User: The target is a DUF306 domain-containing protein from Neisseria.

Target sequence: MKKALPLLVATLLPACSTSIPPTGLTGVWQVQEVGQISPENLTTIEFESNEHRFYTRGGCNNMFGKYREHKGTLKMFDTITTLKACKSSLMNLDDRLSAAFENTASYQISGQHLEIRNAQGQILIKAIKAADK

Starting binder: MIKVVLNPDGTFNILDKDGRVLRKNVPKEEFKKLMKEKYGMSPQQIERFLKAAKKGAILVIEDDGDLYIMFLSN

Predicted structure:
Amino acid sequence: MKKALPLLVATLLPACSTSIPPTGLTGVWQVQEVGQISPENLTTIEFESNEHRFYTRGGCNNMFGKYREHKGTLKMFDTITTLKACKSSLMNLDDRLSAAFENTASYQISGQHLEIRNAQGQILIKAIKAADK
Amino acid sequence: MIKVVLNPDGTFNILDKDGRVLRKNVPKEEFKKLMKEKYGMSPQQIERFLKAAKKGAILVIEDDGDLYIMFLSN
């Protein structure tokens, strides 16, 4: 009995997880946790891929700088932060975000969830993709 | 605009926008008093800068009084 060989293996090559398409790191993420602390306010990180810049609405302060990524590695650097005063819990969140950014080493995206880790593999930030506006 | 930089000996230099030294080797307690009295920095703001300065960050004070901490890679 002869069967025609199915010619087609449609190789839908998975997108490289380190590329910067709309489904990758690029875009706005709502921070769920920073070092096991959940923000009491709307806290976001945007990664902008055209110039590889990030922008953060923190607890009390905005933070922005540069980033680079390659195949799941992530470094955030040249950070500038405002130094406004407000209540201590929001300023503490700013400190935790700043410390997290200094220690980034890698990220993973699973569905709409982002995890950012240090060089020891500990989670620094958990975030969820923000709704488009 | 001025910039504030921590020296290895724990003192602070205050620079203008062009990097010229306006004040050199300001002791830590004198620096904290200056930031509080001239720029209205709270103890918490000062401590945030001191922590960042140990990691090489600088403080920027704009002419309008806005404050920034900058971490610059070498």

Expert: All structures and outcomes discussed here are computed predictions, not experimental measurements.

User: The binder's M70, on its fourth strand, rests against target I80. Is the M70V variant a weaker or stronger partner for the target?

Expert: Stronger, the prediction suggests, so it becomes the working design. V70 keeps the contact with I80. Valine favors strands and may steady this one, which pairs with the target's backbone.

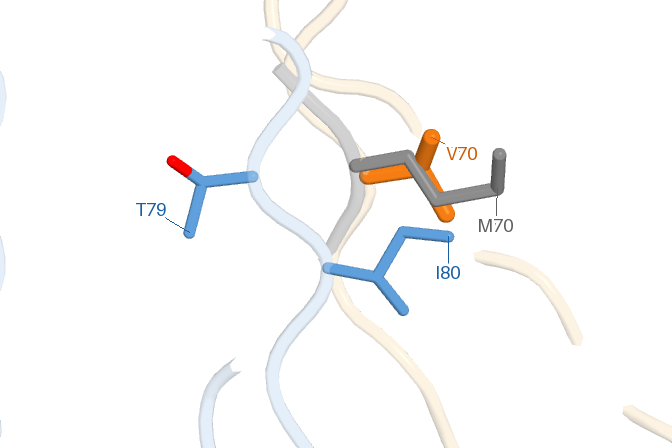
M70V beside target T79 and I80, with the old side chain gray, the new one orange and target residues blue. In every panel, a dashed line is a polar contact in that particular model; only those that persist from model to model count as bonds in the text.

User: Just past that strand, binder F71 lies against target T79 and shares a backbone hydrogen bond with it. Is F71W neutral for binding?

Expert: No, it's predicted to be detrimental. W71 keeps both interactions but finds no new partner, so its extra bulk may go unrewarded in this setting.

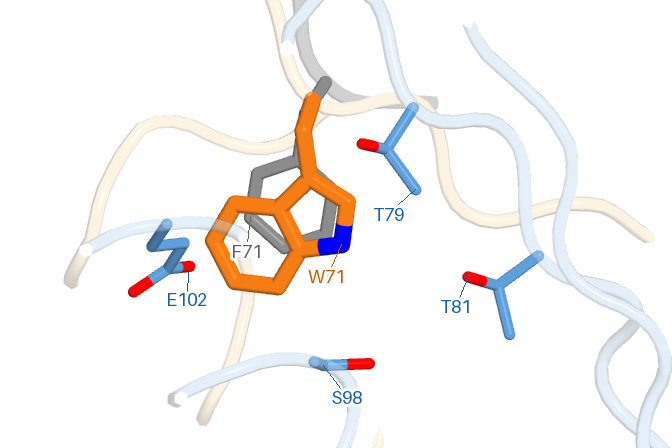
F71W with target T79, T81, S98 and E102.

User: Evaluate Q45E+F71I. Q45, in the binder's second helix, hydrogen-bonds to the backbone of target L83 and touches L83 and A85, while F71 sits on target T79.

Expert: A much worse binder, computationally. The complex has no reliable predicted arrangement, so I can't describe new contacts or divide the blame.

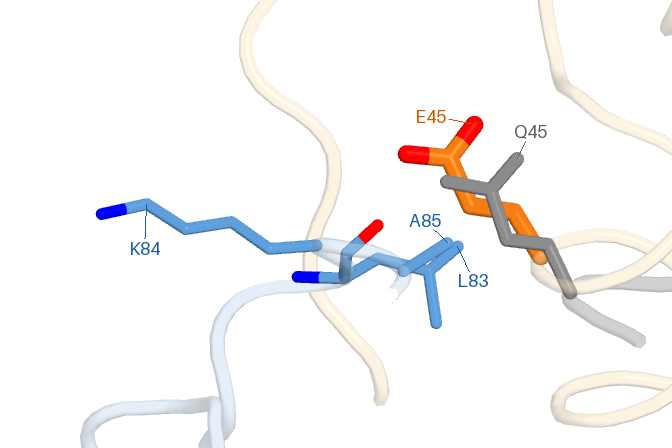
Q45E with target L83, K84 and A85.

User: Rate S42T+F71E+S73D for affinity. In the binder's loops, S42 grazes target A85, F71 meets target T79, and S73 hydrogen-bonds to target D78.

Expert: Negative, by prediction. T42 and E71 keep the old contacts, but D73 trades its bonds to D78 for contact with target F77, and binder I69 slips off target T81. Two added acids near D78 may be unwelcome, though neither is isolated here.

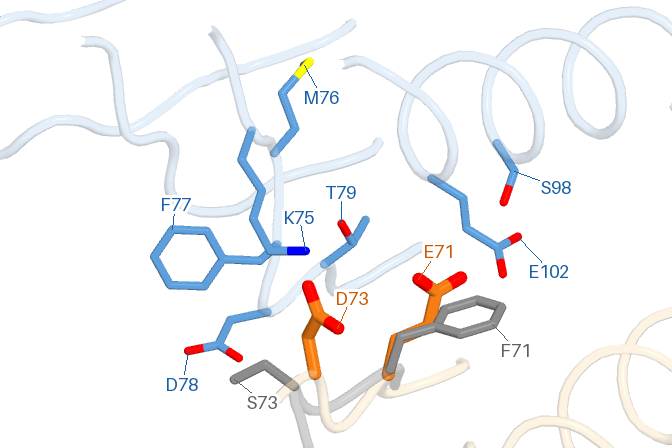
F71E and S73D with target F77, D78, T79 and E102.

User: What's the likely effect of L67M+F71W? Binder strand residue L67 and loop residue F71 pair backbones with target L83 and T79, respectively, and also nestle against them.

Expert: A predicted loss in binding. Both replacements preserve those contacts. F71W alone already fares worse, so this says little about methionine.

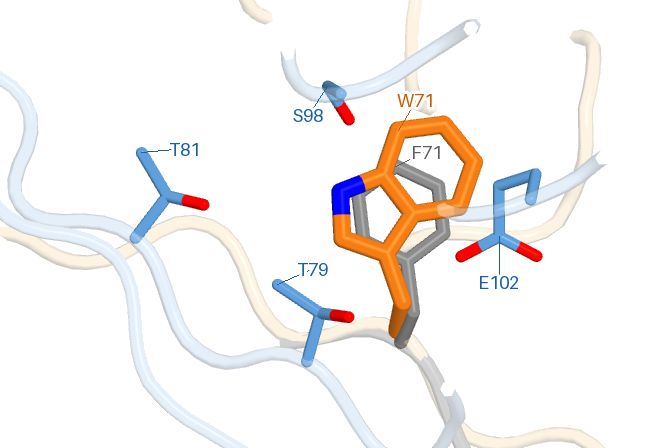
F71W with target T79, T81, S98 and E102.

User: How does L6K+R48F+F71W stack up against the working design? Binder L6, on the first strand, has no stable target contact. Helix residue R48 touches target L83 and forms a salt bridge with target D95, and F71 lies on target T79.

Expert: Roughly level in predicted binding, so it isn't kept. K6 stays clear of the target. F48 loses the salt bridge but touches target L83, D94 and D95, while W71 now reaches target S98 and hydrogen-bonds to target E102.

Binder Q44 gains a hydrogen bond to target S88 and Q45 meets target K84, but binder L67 and I69 lose packing against target L83 and T81. Gains and losses may cancel.

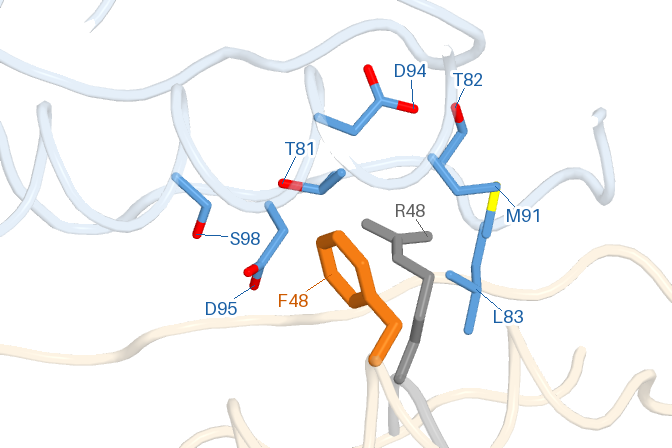
R48F with target L83, D94 and D95.

User: Binder loop residue L72 only brushes target D78. Does L72I make a weaker or stronger partner?

Expert: Apparently neither, in the prediction, and L72 stays. I72 is just as peripheral, which probably explains it, although binder R48 adds some packing against target D95.

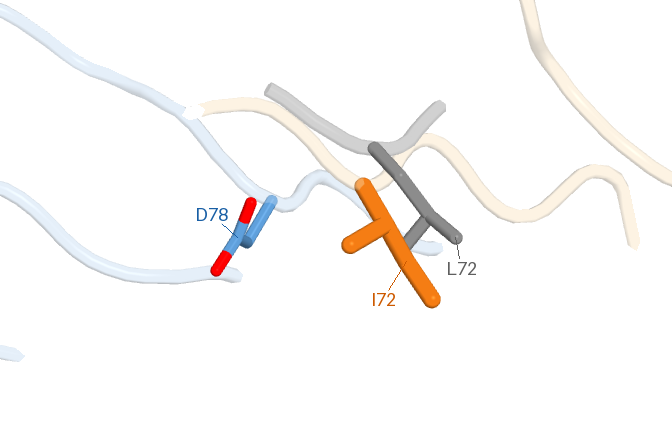
L72I beside target D78.

User: Is M41N+R48Q+Y68F neutral? Binder loop residue M41 skims target L83, R48 bridges to target D95, and strand residue Y68 covers target I80 and T82.

Expert: No, it's predicted to be highly detrimental. N41 has no lasting contact, Q48 touches target L83 and M91 without the salt bridge, and F68 keeps both partners. Binder I69 also loses target T81. The missing charge may matter, but the level R48F combination lacks it too, so it isn't a full explanation.

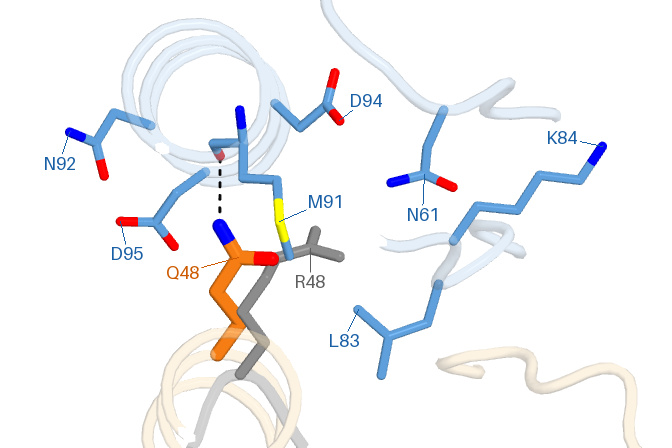
R48Q with target L83, M91, D94 and D95.

User: Binder helix residue F49 lightly touches target L83, the residue L67 pairs with and leans on. Is F49L+L67Q better, worse or equivalent?

Expert: Far worse, as modelled. L49 loses that faint contact, while Q67 retains the backbone bond and packing. A polar amide probably suits the greasy L83 poorly, and shrinking F49 could loosen the binder's own core. Either could be responsible.

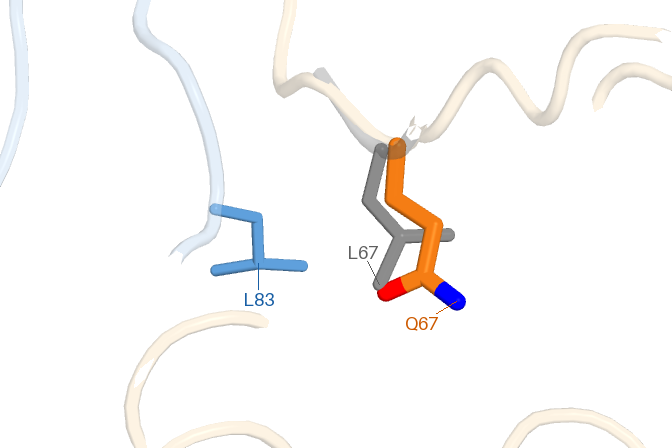
L67Q beside target L83.

User: Binder S73 hydrogen-bonds to target D78 through both backbone and side chain. Rate S73I as positive, negative or null for affinity.

Expert: Negative, the prediction says. I73 keeps only the backbone bond. Serine's hydroxyl can donate to the aspartate and isoleucine has no equivalent, which likely accounts for the loss.

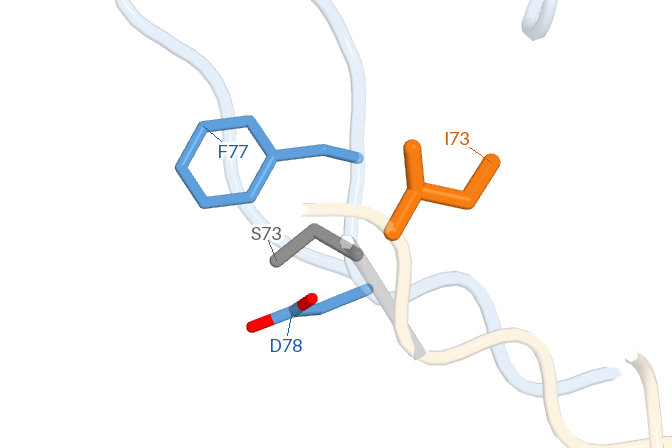
S73I with target F77 and D78.

User: What's the likely effect of Q45E alone? Binder Q45 bonds to the backbone of target L83 and contacts L83 and A85.

Expert: A large predicted loss. E45 still touches L83 but gives up the hydrogen bond and A85, and binder Q44 comes off target M91. Glutamine can donate a hydrogen bond to a backbone carbonyl, whereas charged glutamate cannot. That may also underlie the poor Q45E+F71I result.

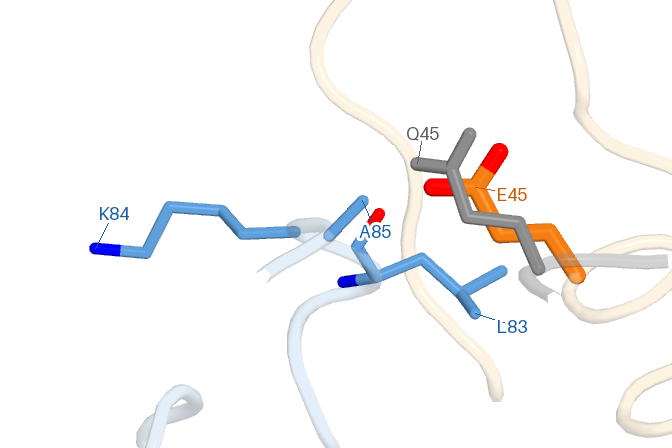
Q45E with target L83, K84 and A85.

User: How does S42E+Y68W+S73A compare with the working design? Binder S42 just reaches target A85, Y68 lies over target I80 and T82, and S73 bonds to target D78.

Expert: Behind it on predicted binding. E42 and W68 keep their predecessors' contacts, but A73 has no consistent hold on the target. Losing D78 is a plausible cause, in line with S73I, though the other substitutions may contribute.

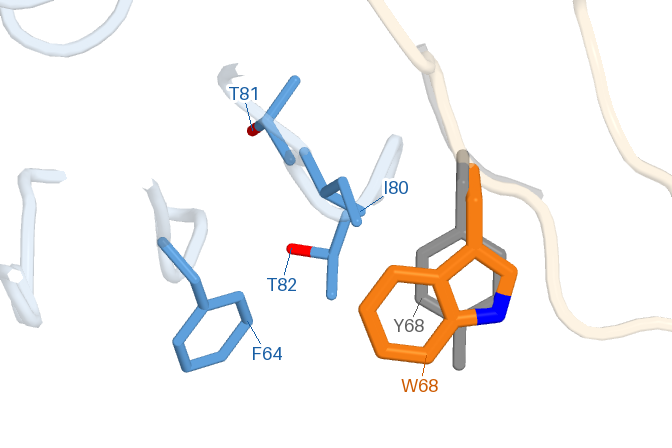
Y68W with target I80, T81 and T82.

User: Binder F71 has its backbone bond and ring contact with target T79. Is F71E by itself a weaker or stronger partner?

Expert: Weaker, it appears from the prediction. E71 retains the bond and still touches T79, but binder I69 again loses target T81. An acid near target E102 may be repelled, and it offers less packing surface than a ring.

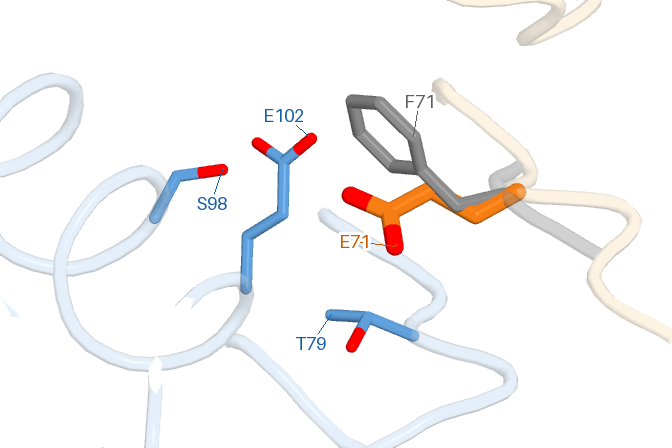
F71E with target T79, S98 and E102.

User: Is Y68H neutral, given that binder Y68 spans target I80 and T82?

Expert: No, the computed effect is strongly detrimental. H68 touches T82 but no longer I80. The smaller, more polar ring probably covers this part of the target strand less well.

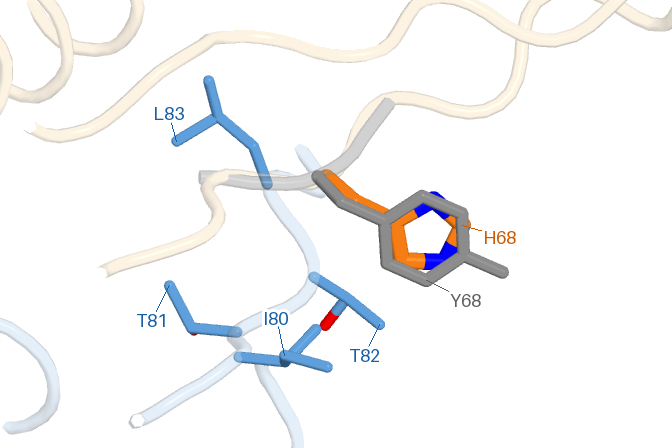
Y68H with target I80, T81, T82 and L83.

User: Evaluate Q45F+V70N+S73H. These binder positions currently bond to target L83, pack against target I80 and bond to target D78, respectively.

Expert: A far worse binder by prediction, with no trustworthy placement on the target. The variant removes the glutamine amide, a strand-favoring valine and the serine hydroxyl together, and any of them could matter.

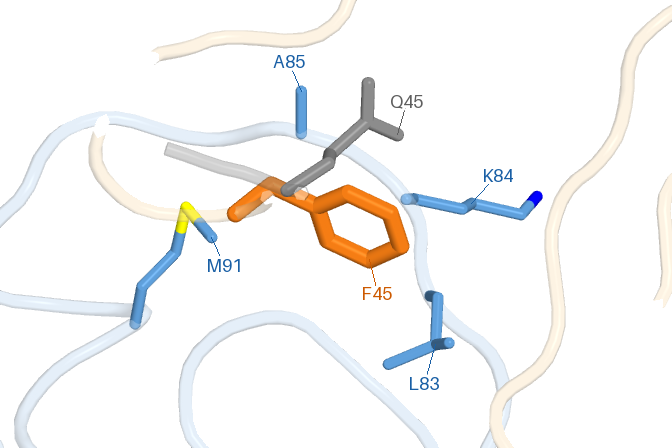
Q45F with target L83, K84, A85 and M91.

User: Rate Y68F alone, at the binder tyrosine that contacts target I80 and T82.

Expert: Most likely null for predicted affinity, so Y68 remains. F68 keeps both contacts, suggesting that the ring matters more than the hydroxyl. It also points toward M41N or R48Q as the trouble in their earlier combination with Y68F.

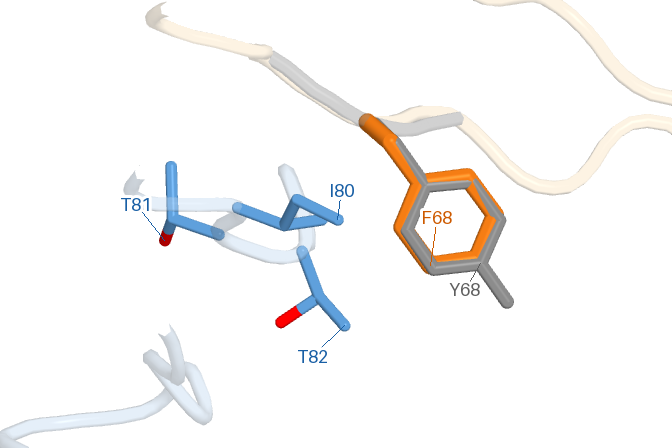
Y68F with target I80, T81 and T82.

User: What's the likely effect of L6K+K55Q+F71W? Binder L6 has no regular target partner, helix residue K55 forms a salt bridge with target E102, and F71 sits on target T79.

Expert: A predicted gain in binding, and all three substitutions enter the working design. K6 still makes no stable contact. Q55 touches E102 without the salt bridge, and W71 spreads across target T79, T81, S98 and E102. Binder Q44 bonds to target S88, and R48 adds packing against target D94 and D95.

The broader tryptophan contact may help. It appears in both variants pairing F71W with L6K, and in neither without L6K, so context seems to matter. No single substitution can be credited.

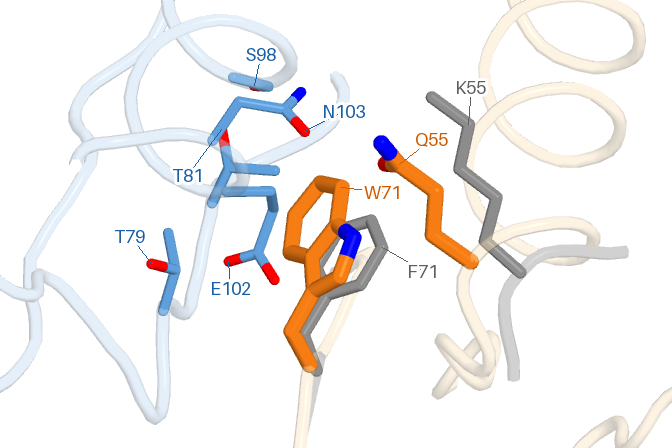
F71W and K55Q with target T79, T81, S98 and E102.

User: How does K51N+I69L stack up against this working design? Binder helix residue K51 forms a salt bridge with target D95. Strand residue I69 pairs backbones with target T81 and touches target T81 and L83.

Expert: Ahead of it in predicted binding, so both are carried forward. N51 only grazes D95, and L69 keeps the isoleucine's contacts. Binder Q55 gains target A99, while Q44 loses its bond to target S88. Leucine might fit more comfortably, but the contacts don't clearly explain the gain or separate the two substitutions.

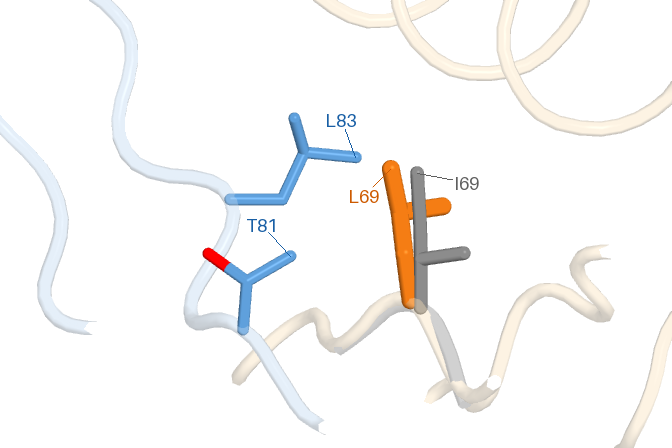
I69L with target T81 and L83.

User: Which design is best overall?

Expert: The one carrying L6K+K51N+K55Q+I69L+M70V+F71W. It is predicted to bind far better than the starting design, with a confidently modelled interface.

Final binder: MIKVVKNPDGTFNILDKDGRVLRKNVPKEEFKKLMKEKYGMSPQQIERFLNAAKQGAILVIEDDGDLYLVWLSN

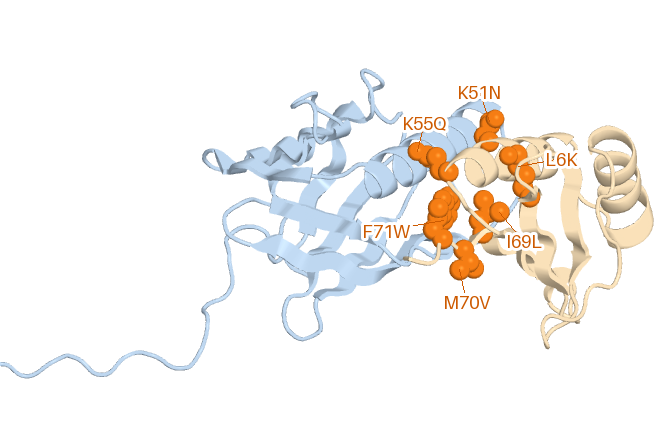
The whole final complex, with the target pale blue, the binder pale orange and side chains that differ from the start as orange spheres.

User: What does this target want from a binder?

Expert: The predictions favor a strand laid alongside the target's own, with backbone hydrogen bonds from binder positions 67, 69 and 71 to target L83, T81 and T79. They favor mostly hydrophobic side chains along it: leucine at 67 and 69, tyrosine or phenylalanine at 68, and valine at 70. Position 71 suits an aromatic ring, with tryptophan favored only in a setting where it also reaches target S98 and E102. Serine at 73 holds target D78.

On the binder's helix, they favor glutamine at 45 for the backbone of target L83, supported by Q44 against target M91. Arginine at 48 ends up engaging target L83, D94, D95 and S98, though it isn't shown to be indispensable. Neutral amides can replace the lysines at 51 and 55 in the combinations tried, so not every salt bridge needs preserving.

The predictions argue against glutamate at 45 or 71, histidine at 68 and losing the hydroxyl at 73. Polar replacements at 67 or 70 also look risky, although they appear only alongside other substitutions.